Student: The target is AIG2-like protein D from Arabidopsis thaliana.

Target sequence: MSGTVTMHSVFVYGSLMADDVVRLLLNRIPQTASATLPDFHRFSIKGRVYPAIIPAKSDKVSGKVLFGITDDELNVLDEFEDVEYERENVQVLLTDSSDEKLQTKTYVWAKKDDPDLYGTWDFEEWKQLHMEGFLKMTKEFAEELNLPKSEI

Starting minibinder: MSKRHRLQIRMYLEKVRDINENQGGDPALLYALMEKYALSPKTLAEMAEEDPEVMEEFFKAIQ

Computed backbone of the complex, before any changes:
């Protein structure tokens, strides 16, 4: 379990699955692997286009792991997720490496009994309906934090 | 309210203003915008009753 001081992995399940979003925030696209997070559900949130996850027995969330995340990059992701999420340690299953377990970080919705959570959030639907507007929001977010700009 | 949520609300309201001012308030455009941003006048009114930051974004958007 002793890792290097500077390298984290993060399981992402929403807008951060889009390379263009990650590029705007980190000015690079990290190595990734497809993964599932067992015993969680991915909700839509009233008034938001991005999702939330909460523990849910016998359910699972598909997403991917971002590898090689530095401390500074983790701080950027923390700022992006802001006060609505808490970063937690979880175990995911790497779908490319059947049954391989990975301890990783992820962002879990902070308000566990939030009445604004509903339904099931869908990434393909988000790409079709919301990604364009979300990329503009992400670019403005990155500029307000004085982050390096991506060439998108 | 998170910074990301605040920005989403601001962008929605700015586009509503643009449709009203520059595109005749076309109902089809306003409806499409509500779906695109997952927001509506009703949801914003409900949110504003619970969170003063929503009212702040509303005032910024109309100014």
């Amino acid at each position: 379990m002793s890792g290097t001081v500077t390298m984290h992995s993060v399981f992402v399940y929403g807008s951060l699955m889009a390379d263009d979003v990650v590029r705007l925030l980190l000015n690079r696209i990290p190595q990734t692997a497809s993964a599932t997070l067992p015993d969680f559900h991915r909700f839509s949130i009233k008034g938001r286009v991005y999702p939330a996850i909460i523990p849910a027995k016998s359910d699972k969330v598909s997403g991917k792991v971002l590898f090689g995340i530095t401390d500074d990059e983790l701080n950027v992701l923390d700022e992006f997720e802001d006060v609505e999420y808490e970063r937690e340690n979880v175990q995911v299953l790497l779908t490319d490496s059947s049954d391989e377990k990975l301890q990783t970080k992820t962002y879990v919705w902070a308000k566990k009994d939030d009445p604004d959570l509903y339904g099931t959030w869908d990434f393909e639907e988000w790409k079709q309906l919301h990604m364009e507007g979300f990329l503009k929001m992400t670019k403005e977010f990155a500029e307000e934090l004085n982050l390096p700009k991506s060439e998108i | 309210m998170s910074k990301r949520h605040r920005l989403q609300i601001r962008m929605y309201l700015e586009k509503v203003r643009d449709i009203n001012e520059n595109q005749g308030g076309d109902p089809a455009l306003l409806y499409a915008l509500m779906e695109k941003y997952a927001l509506s006048p009703k949801t914003l009114a409900e949110m504003a009753e619970e969170d003063p930051e929503v009212m702040e974004e509303f005032f910024k958007a109309i100014q």

All structures and effects on binding here are computed predictions, not measurements.

What would you anticipate from Gln8Val in the binder?

Tutor: Gln8, in the first helix, hydrogen-bonds to the backbone of target Gly47 and Val49 and rests against Arg48, Val49 and Met137. A decline in binding is predicted. The variant finds no reliable pose, perhaps because short, beta-branched valine reaches the target loop poorly and is ill suited to a helix.

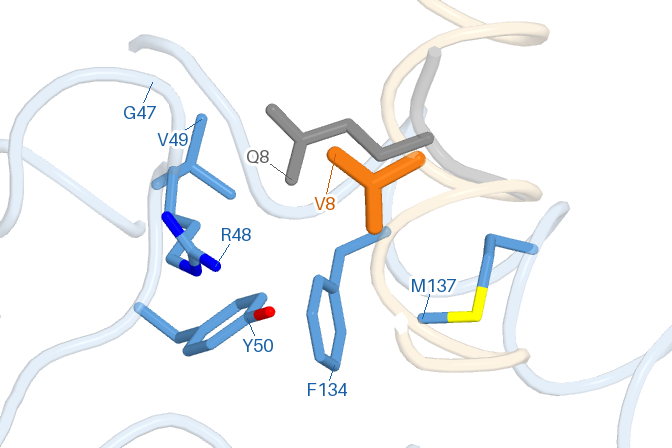
Gln8Val near target Gly47, Arg48 and Val49, with the old side chain gray, the new one orange and target residues blue. Only one of the repeated predictions is pictured each time, with dashes for its possible hydrogen bonds; the description keeps to bonds found in a majority of the models.

Student: Does Arg4Lys/His5Tyr strengthen binding?

Tutor: In the same helix, Arg4 lies against target Tyr50, Phe80 and Phe134 and forms a salt bridge with Glu81, while His5 hydrogen-bonds to target Arg48 and the Gly47 backbone. Predicted binding stays about the same. Lys4 keeps arginine's partners and adds target Met137; Tyr5 leans on Arg48 without either hydrogen bond. Gains and losses may cancel, and the starting design stays.

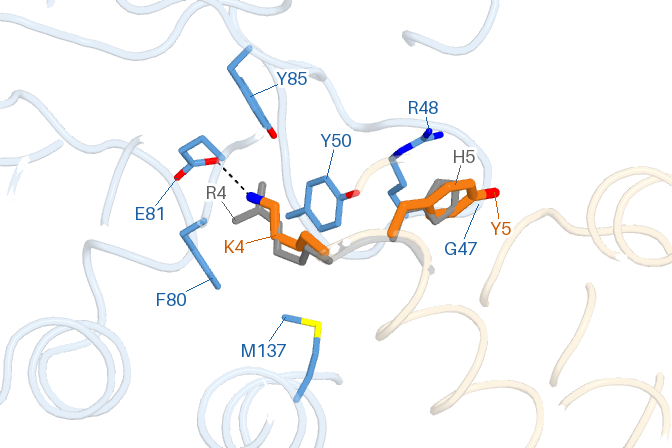
Arg4Lys/His5Tyr beside target Arg48, Tyr50, Phe80 and Glu81.

Student: Frankly, is Lys3Arg/Arg4Lys/Gln8Glu/Met11Gln bad news?

Tutor: Besides the Arg4 and Gln8 contacts, this involves Lys3, which touches target Asp82 and Phe141, and Met11, which meets target Lys136 and Met137. The prediction is neutral news, so nothing is kept. Arg3 adds a salt bridge to target Glu79, and Gln11 bonds to the target's Gly133 backbone, but Glu8 lacks the bond to Gly47. Individual effects cannot be separated.

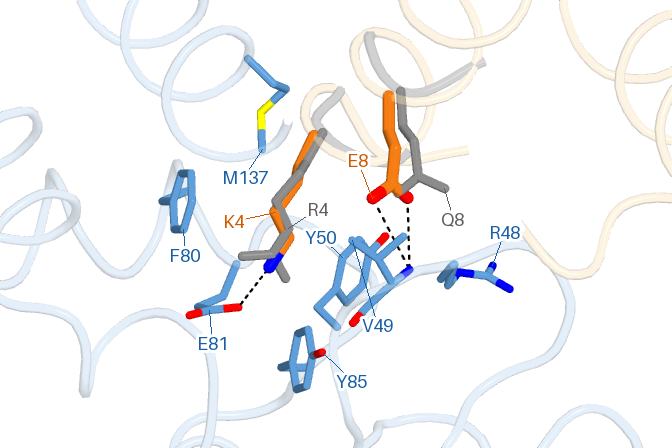
Arg4Lys and Gln8Glu with target Val49, Tyr50, Phe80 and Glu81.

Student: Would Tyr37Phe outcompete the best design so far?

Tutor: Tyr37, in the second helix, only grazes target Val49, His130 and Gly133. Plausibly not; the two are predicted to be evenly matched, and tyrosine stays. Phe37 still brushes Val49 and His130, suggesting that the hydroxyl contributes little.

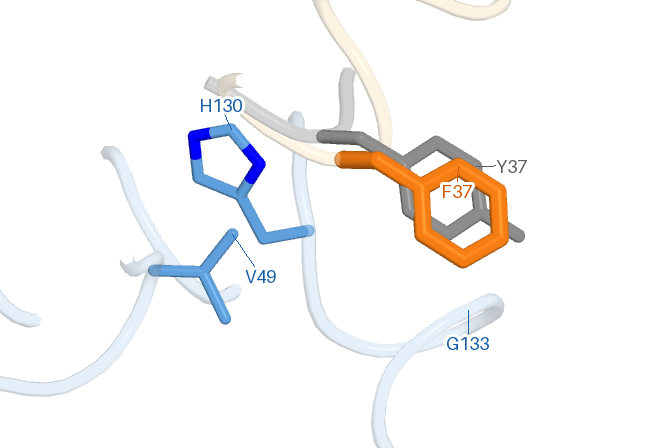
Tyr37Phe near target Val49, His130 and Gly133.

Student: Would Ser2Val/Met11Pro be a stronger or a weaker candidate?

Tutor: Ser2, just before the first helix, touches target Asp82 and hydrogen-bonds to Glu84; Met11 sits against target Lys136 and Met137. Far weaker, the prediction suggests. No dependable pose emerges. Valine lacks serine's hydroxyl and proline tends to break helices, so either could contribute.

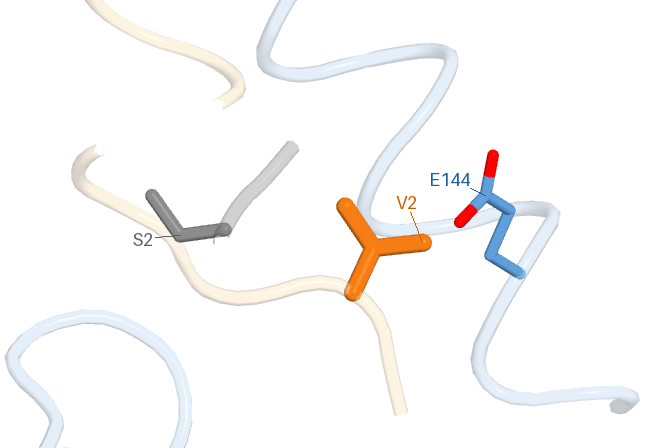
Ser2Val with target Glu144, the old binder laid onto the new pose.

Student: What would you expect from Ala38Trp?

Tutor: Ala38 sits in a binder loop, lightly touching target Gly47, Arg48, Val49 and His130. Binding is expected to decline. The variant cannot be placed with confidence, possibly because tryptophan is too bulky so close to the target loop.

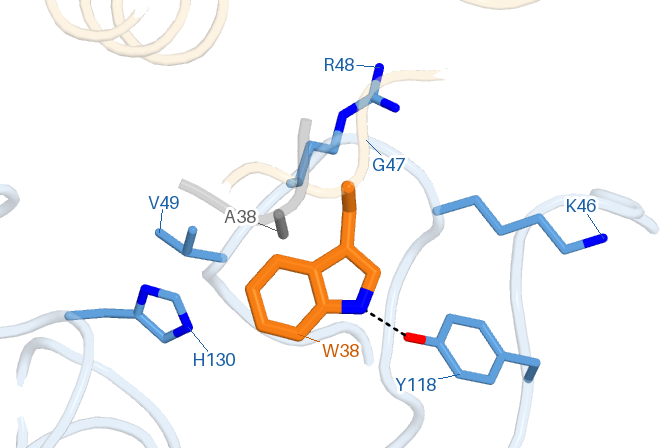
Ala38Trp among target Gly47, Arg48, Val49 and His130.

Student: Does His5Tyr alone strengthen binding?

Tutor: His5 lies against target Arg48, hydrogen-bonding to it and to the Gly47 backbone. Yes, predicted binding strengthens greatly, making this the best design so far. Tyr5 gives up those bonds but stays against Arg48, where a broad aromatic ring may suit the flat, charged group. Binder Tyr12 and the backbone of Tyr37 now bond to the Gly47 backbone, while binder Gln8 releases it. The contacts do not explain why no gain appears in the earlier pairing with Arg4Lys.

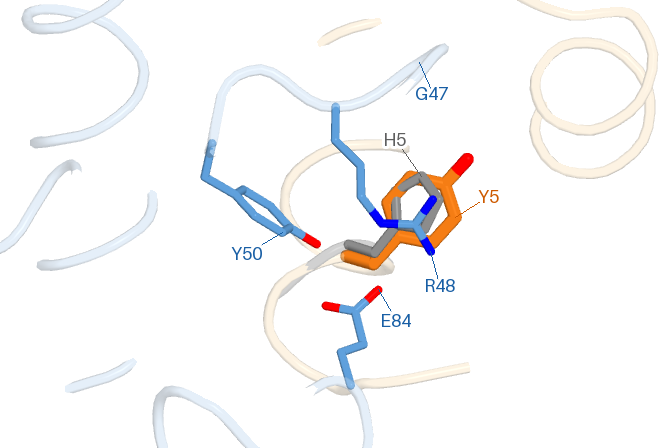
His5Tyr beside target Gly47, Arg48, Tyr50 and Glu84.

Student: Is Arg4Gln bad news for binding?

Tutor: Arg4 now nestles against target Tyr50, Phe80, Phe134 and Met137, with salt bridges to Glu81 and Glu84. Yes, modelled binding suffers. Gln4 keeps the aromatic neighbours and bonds to the Phe80 backbone, but the salt bridges disappear. This site probably prefers a positive charge.

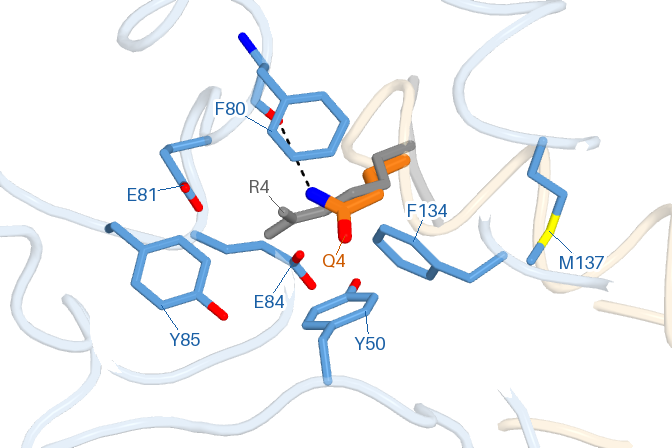
Arg4Gln with target Tyr50, Phe80, Glu81 and Glu84.

Student: Would Arg4Val/Tyr5Glu/Tyr37Ala/Ala38Gln outcompete the best design so far?

Tutor: Arg4 occupies that aromatic and acidic site, and Tyr5 covers target Arg48. Tyr37 and Ala38 both bond backbone to backbone with target Gly47; the former also touches Val49 and His130, the latter Lys46 and Tyr118. No, the variant is predicted to lose by a wide margin. It has no convincing pose. Removing a positive charge and two rings probably strips away much of the interface, though no single mutation can be blamed.

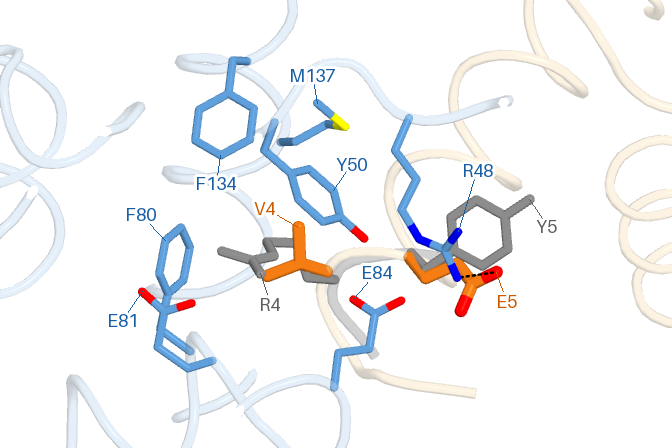
Arg4Val and Tyr5Glu near target Arg48, Tyr50, Phe80 and Glu81.

Student: Is Arg4Lys/Glu57Arg a stronger or a weaker candidate?

Tutor: Arg4 pairs with target Glu81 and Glu84, whereas Glu57, in the fourth helix, has no lasting target contact. Slightly stronger, by the prediction, and both mutations carry forward. Lys4 retains Glu81 and the hydrophobic neighbours but drops Glu84, and Arg57 gains no regular partner. Lysine seems sufficient here, but the contacts do not account for the small gain.

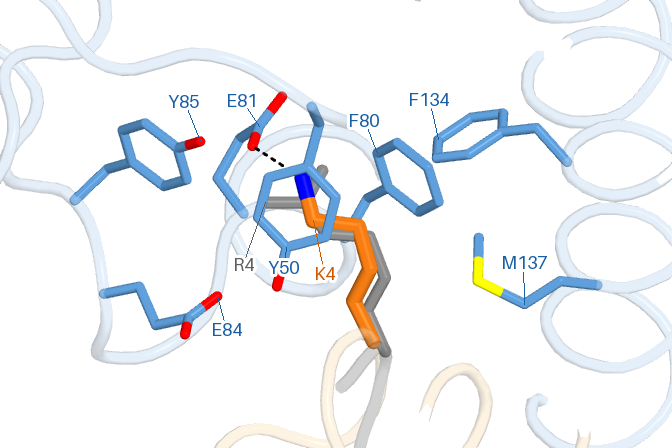
Arg4Lys among target Tyr50, Phe80, Glu81 and Phe134.

Student: What outcome would you anticipate for Lys4Arg/Gln8Glu?

Tutor: Lys4 holds target Glu81 and the aromatic cluster, while Gln8 now touches just target Val49. The computed outcome is a decline. Arg4 keeps lysine's partners and adds a hydrogen bond to target Tyr85; Glu8 bonds to the Val49 backbone and touches Tyr50. Partly burying a negative charge may cost more than those bonds repay, although Glu8 also appears in an earlier neutral variant and is never tested alone.

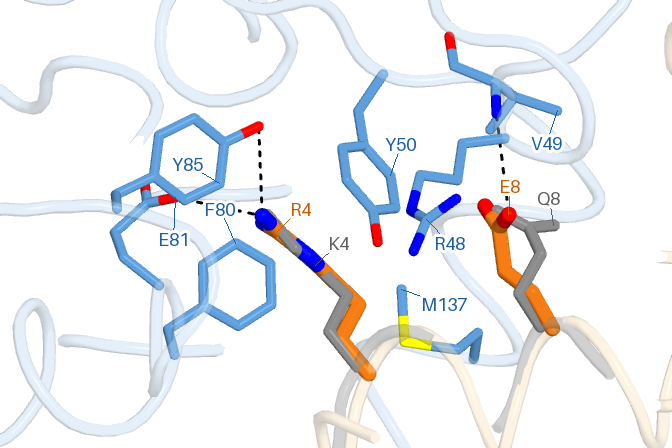
Lys4Arg/Gln8Glu with target Val49, Tyr50, Glu81 and Tyr85.

Student: Does Gln8Leu strengthen binding?

Tutor: Gln8 still rests on target Val49. Yes, predicted binding improves, and leucine is kept. Leu8 contacts both Arg48 and Val49 of the target. Since valine fares worse in the starting design, hydrophobicity alone seems insufficient: leucine probably benefits from its longer reach and better fit in a helix.

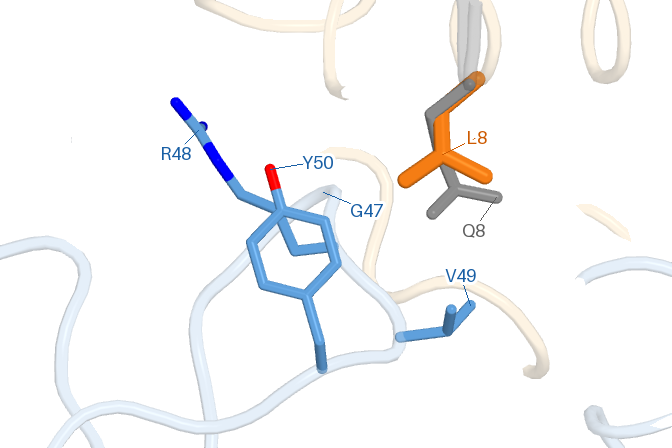
Gln8Leu beside target Gly47, Arg48, Val49 and Tyr50.

Student: Plainly put, is Met11Gln/Asn20Phe/Met34Ile/Glu46Tyr bad news?

Tutor: Met11 now lies against target Gly133. Binder Asn20, Met34 and Glu46, in the first, second and third helices, make no consistent target contact. No, good news: predicted binding rises, and all four carry forward. Gln11 hydrogen-bonds to the Gly133 backbone, while the others remain off the interface. Glycine leaves its backbone accessible, so that bond may help, but the other mutations could act through the binder's fold.

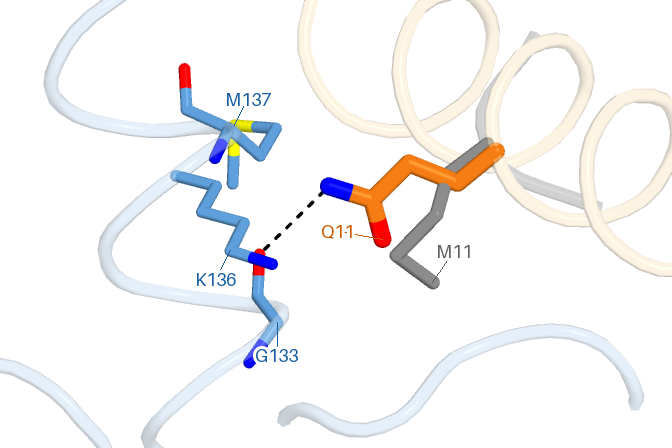
Met11Gln near target Gly133, Lys136 and Met137.

Student: Would Lys3Arg/Gln11Met/Glu56Ala/Phe58Val outcompete the best design so far?

Tutor: Lys3 bonds through its backbone to target Asp82, touches Phe141 and pairs with Glu144. Gln11 bonds to target Gly133, while Glu56 and Phe58, in the binder's fourth helix, lack steady target partners. No, it is predicted to lose. Arg3 preserves lysine's contacts and the fourth helix positions gain none, but Met11 only rests on Gly133. The lost hydrogen bond may matter, as may looser packing within the binder from shrinking Phe58.

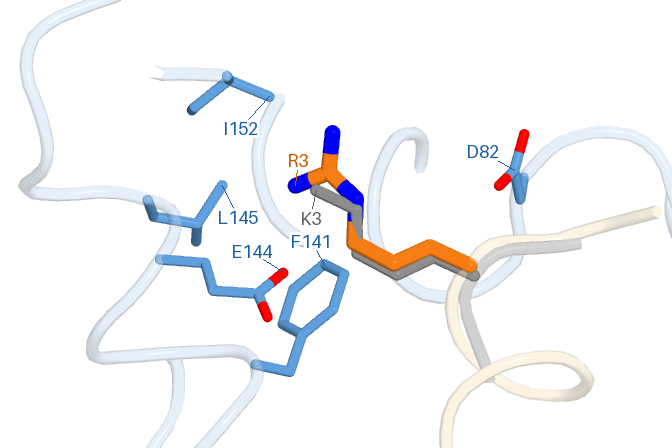
Lys3Arg with target Asp82, Phe141 and Glu144.

Student: Which design comes out best overall?

Tutor: The one carrying Arg4Lys/His5Tyr/Gln8Leu/Met11Gln/Asn20Phe/Met34Ile/Glu46Tyr/Glu57Arg. It is predicted to bind far better than the start, with a confidently modelled interface.

Final sequence: MSKKYRLLIRQYLEKVRDIFENQGGDPALLYALIEKYALSPKTLAYMAEEDPEVMERFFKAIQ

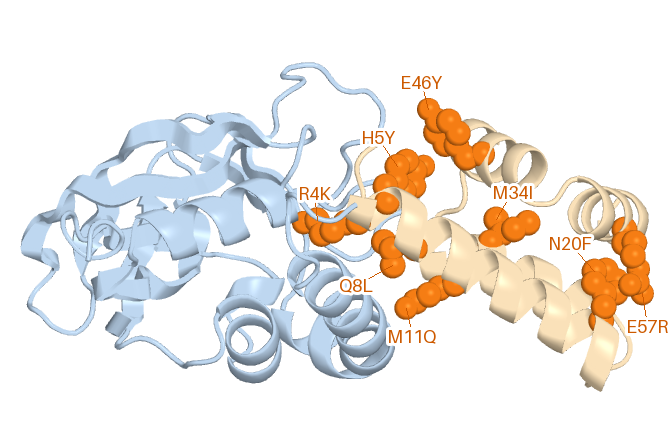
The final complex, with the target pale blue, the binder pale orange and side chains that differ from the start as orange spheres.

Student: What does this target want from a binder?

Tutor: The predictions favor an interface carried mainly by the binder's first helix. Position 4 suits a long, positive side chain, lysine or arginine, that crosses target Tyr50, Phe80 and Phe134 to meet Glu81. Tyrosine at 5, against target Arg48, and leucine at 8, against Arg48, Val49 and Tyr50, have the clearest support from single mutations. Glutamine at 11, bonding to target Gly133, looks useful but is never isolated.

Around these, binder Lys3 and Leu7 contact the target helix bearing Phe141, while binder Tyr12 and the backbones of 37 and 38 hold target Gly47. Tyrosine and phenylalanine both seem acceptable at 37, and alanine is favored over tryptophan at 38.

The predictions argue against removing the charge at 4, placing valine at 8 or crowding 38. With less certainty, because these come only in combinations, they also discourage glutamate at 5 or 8 and proline within the first helix.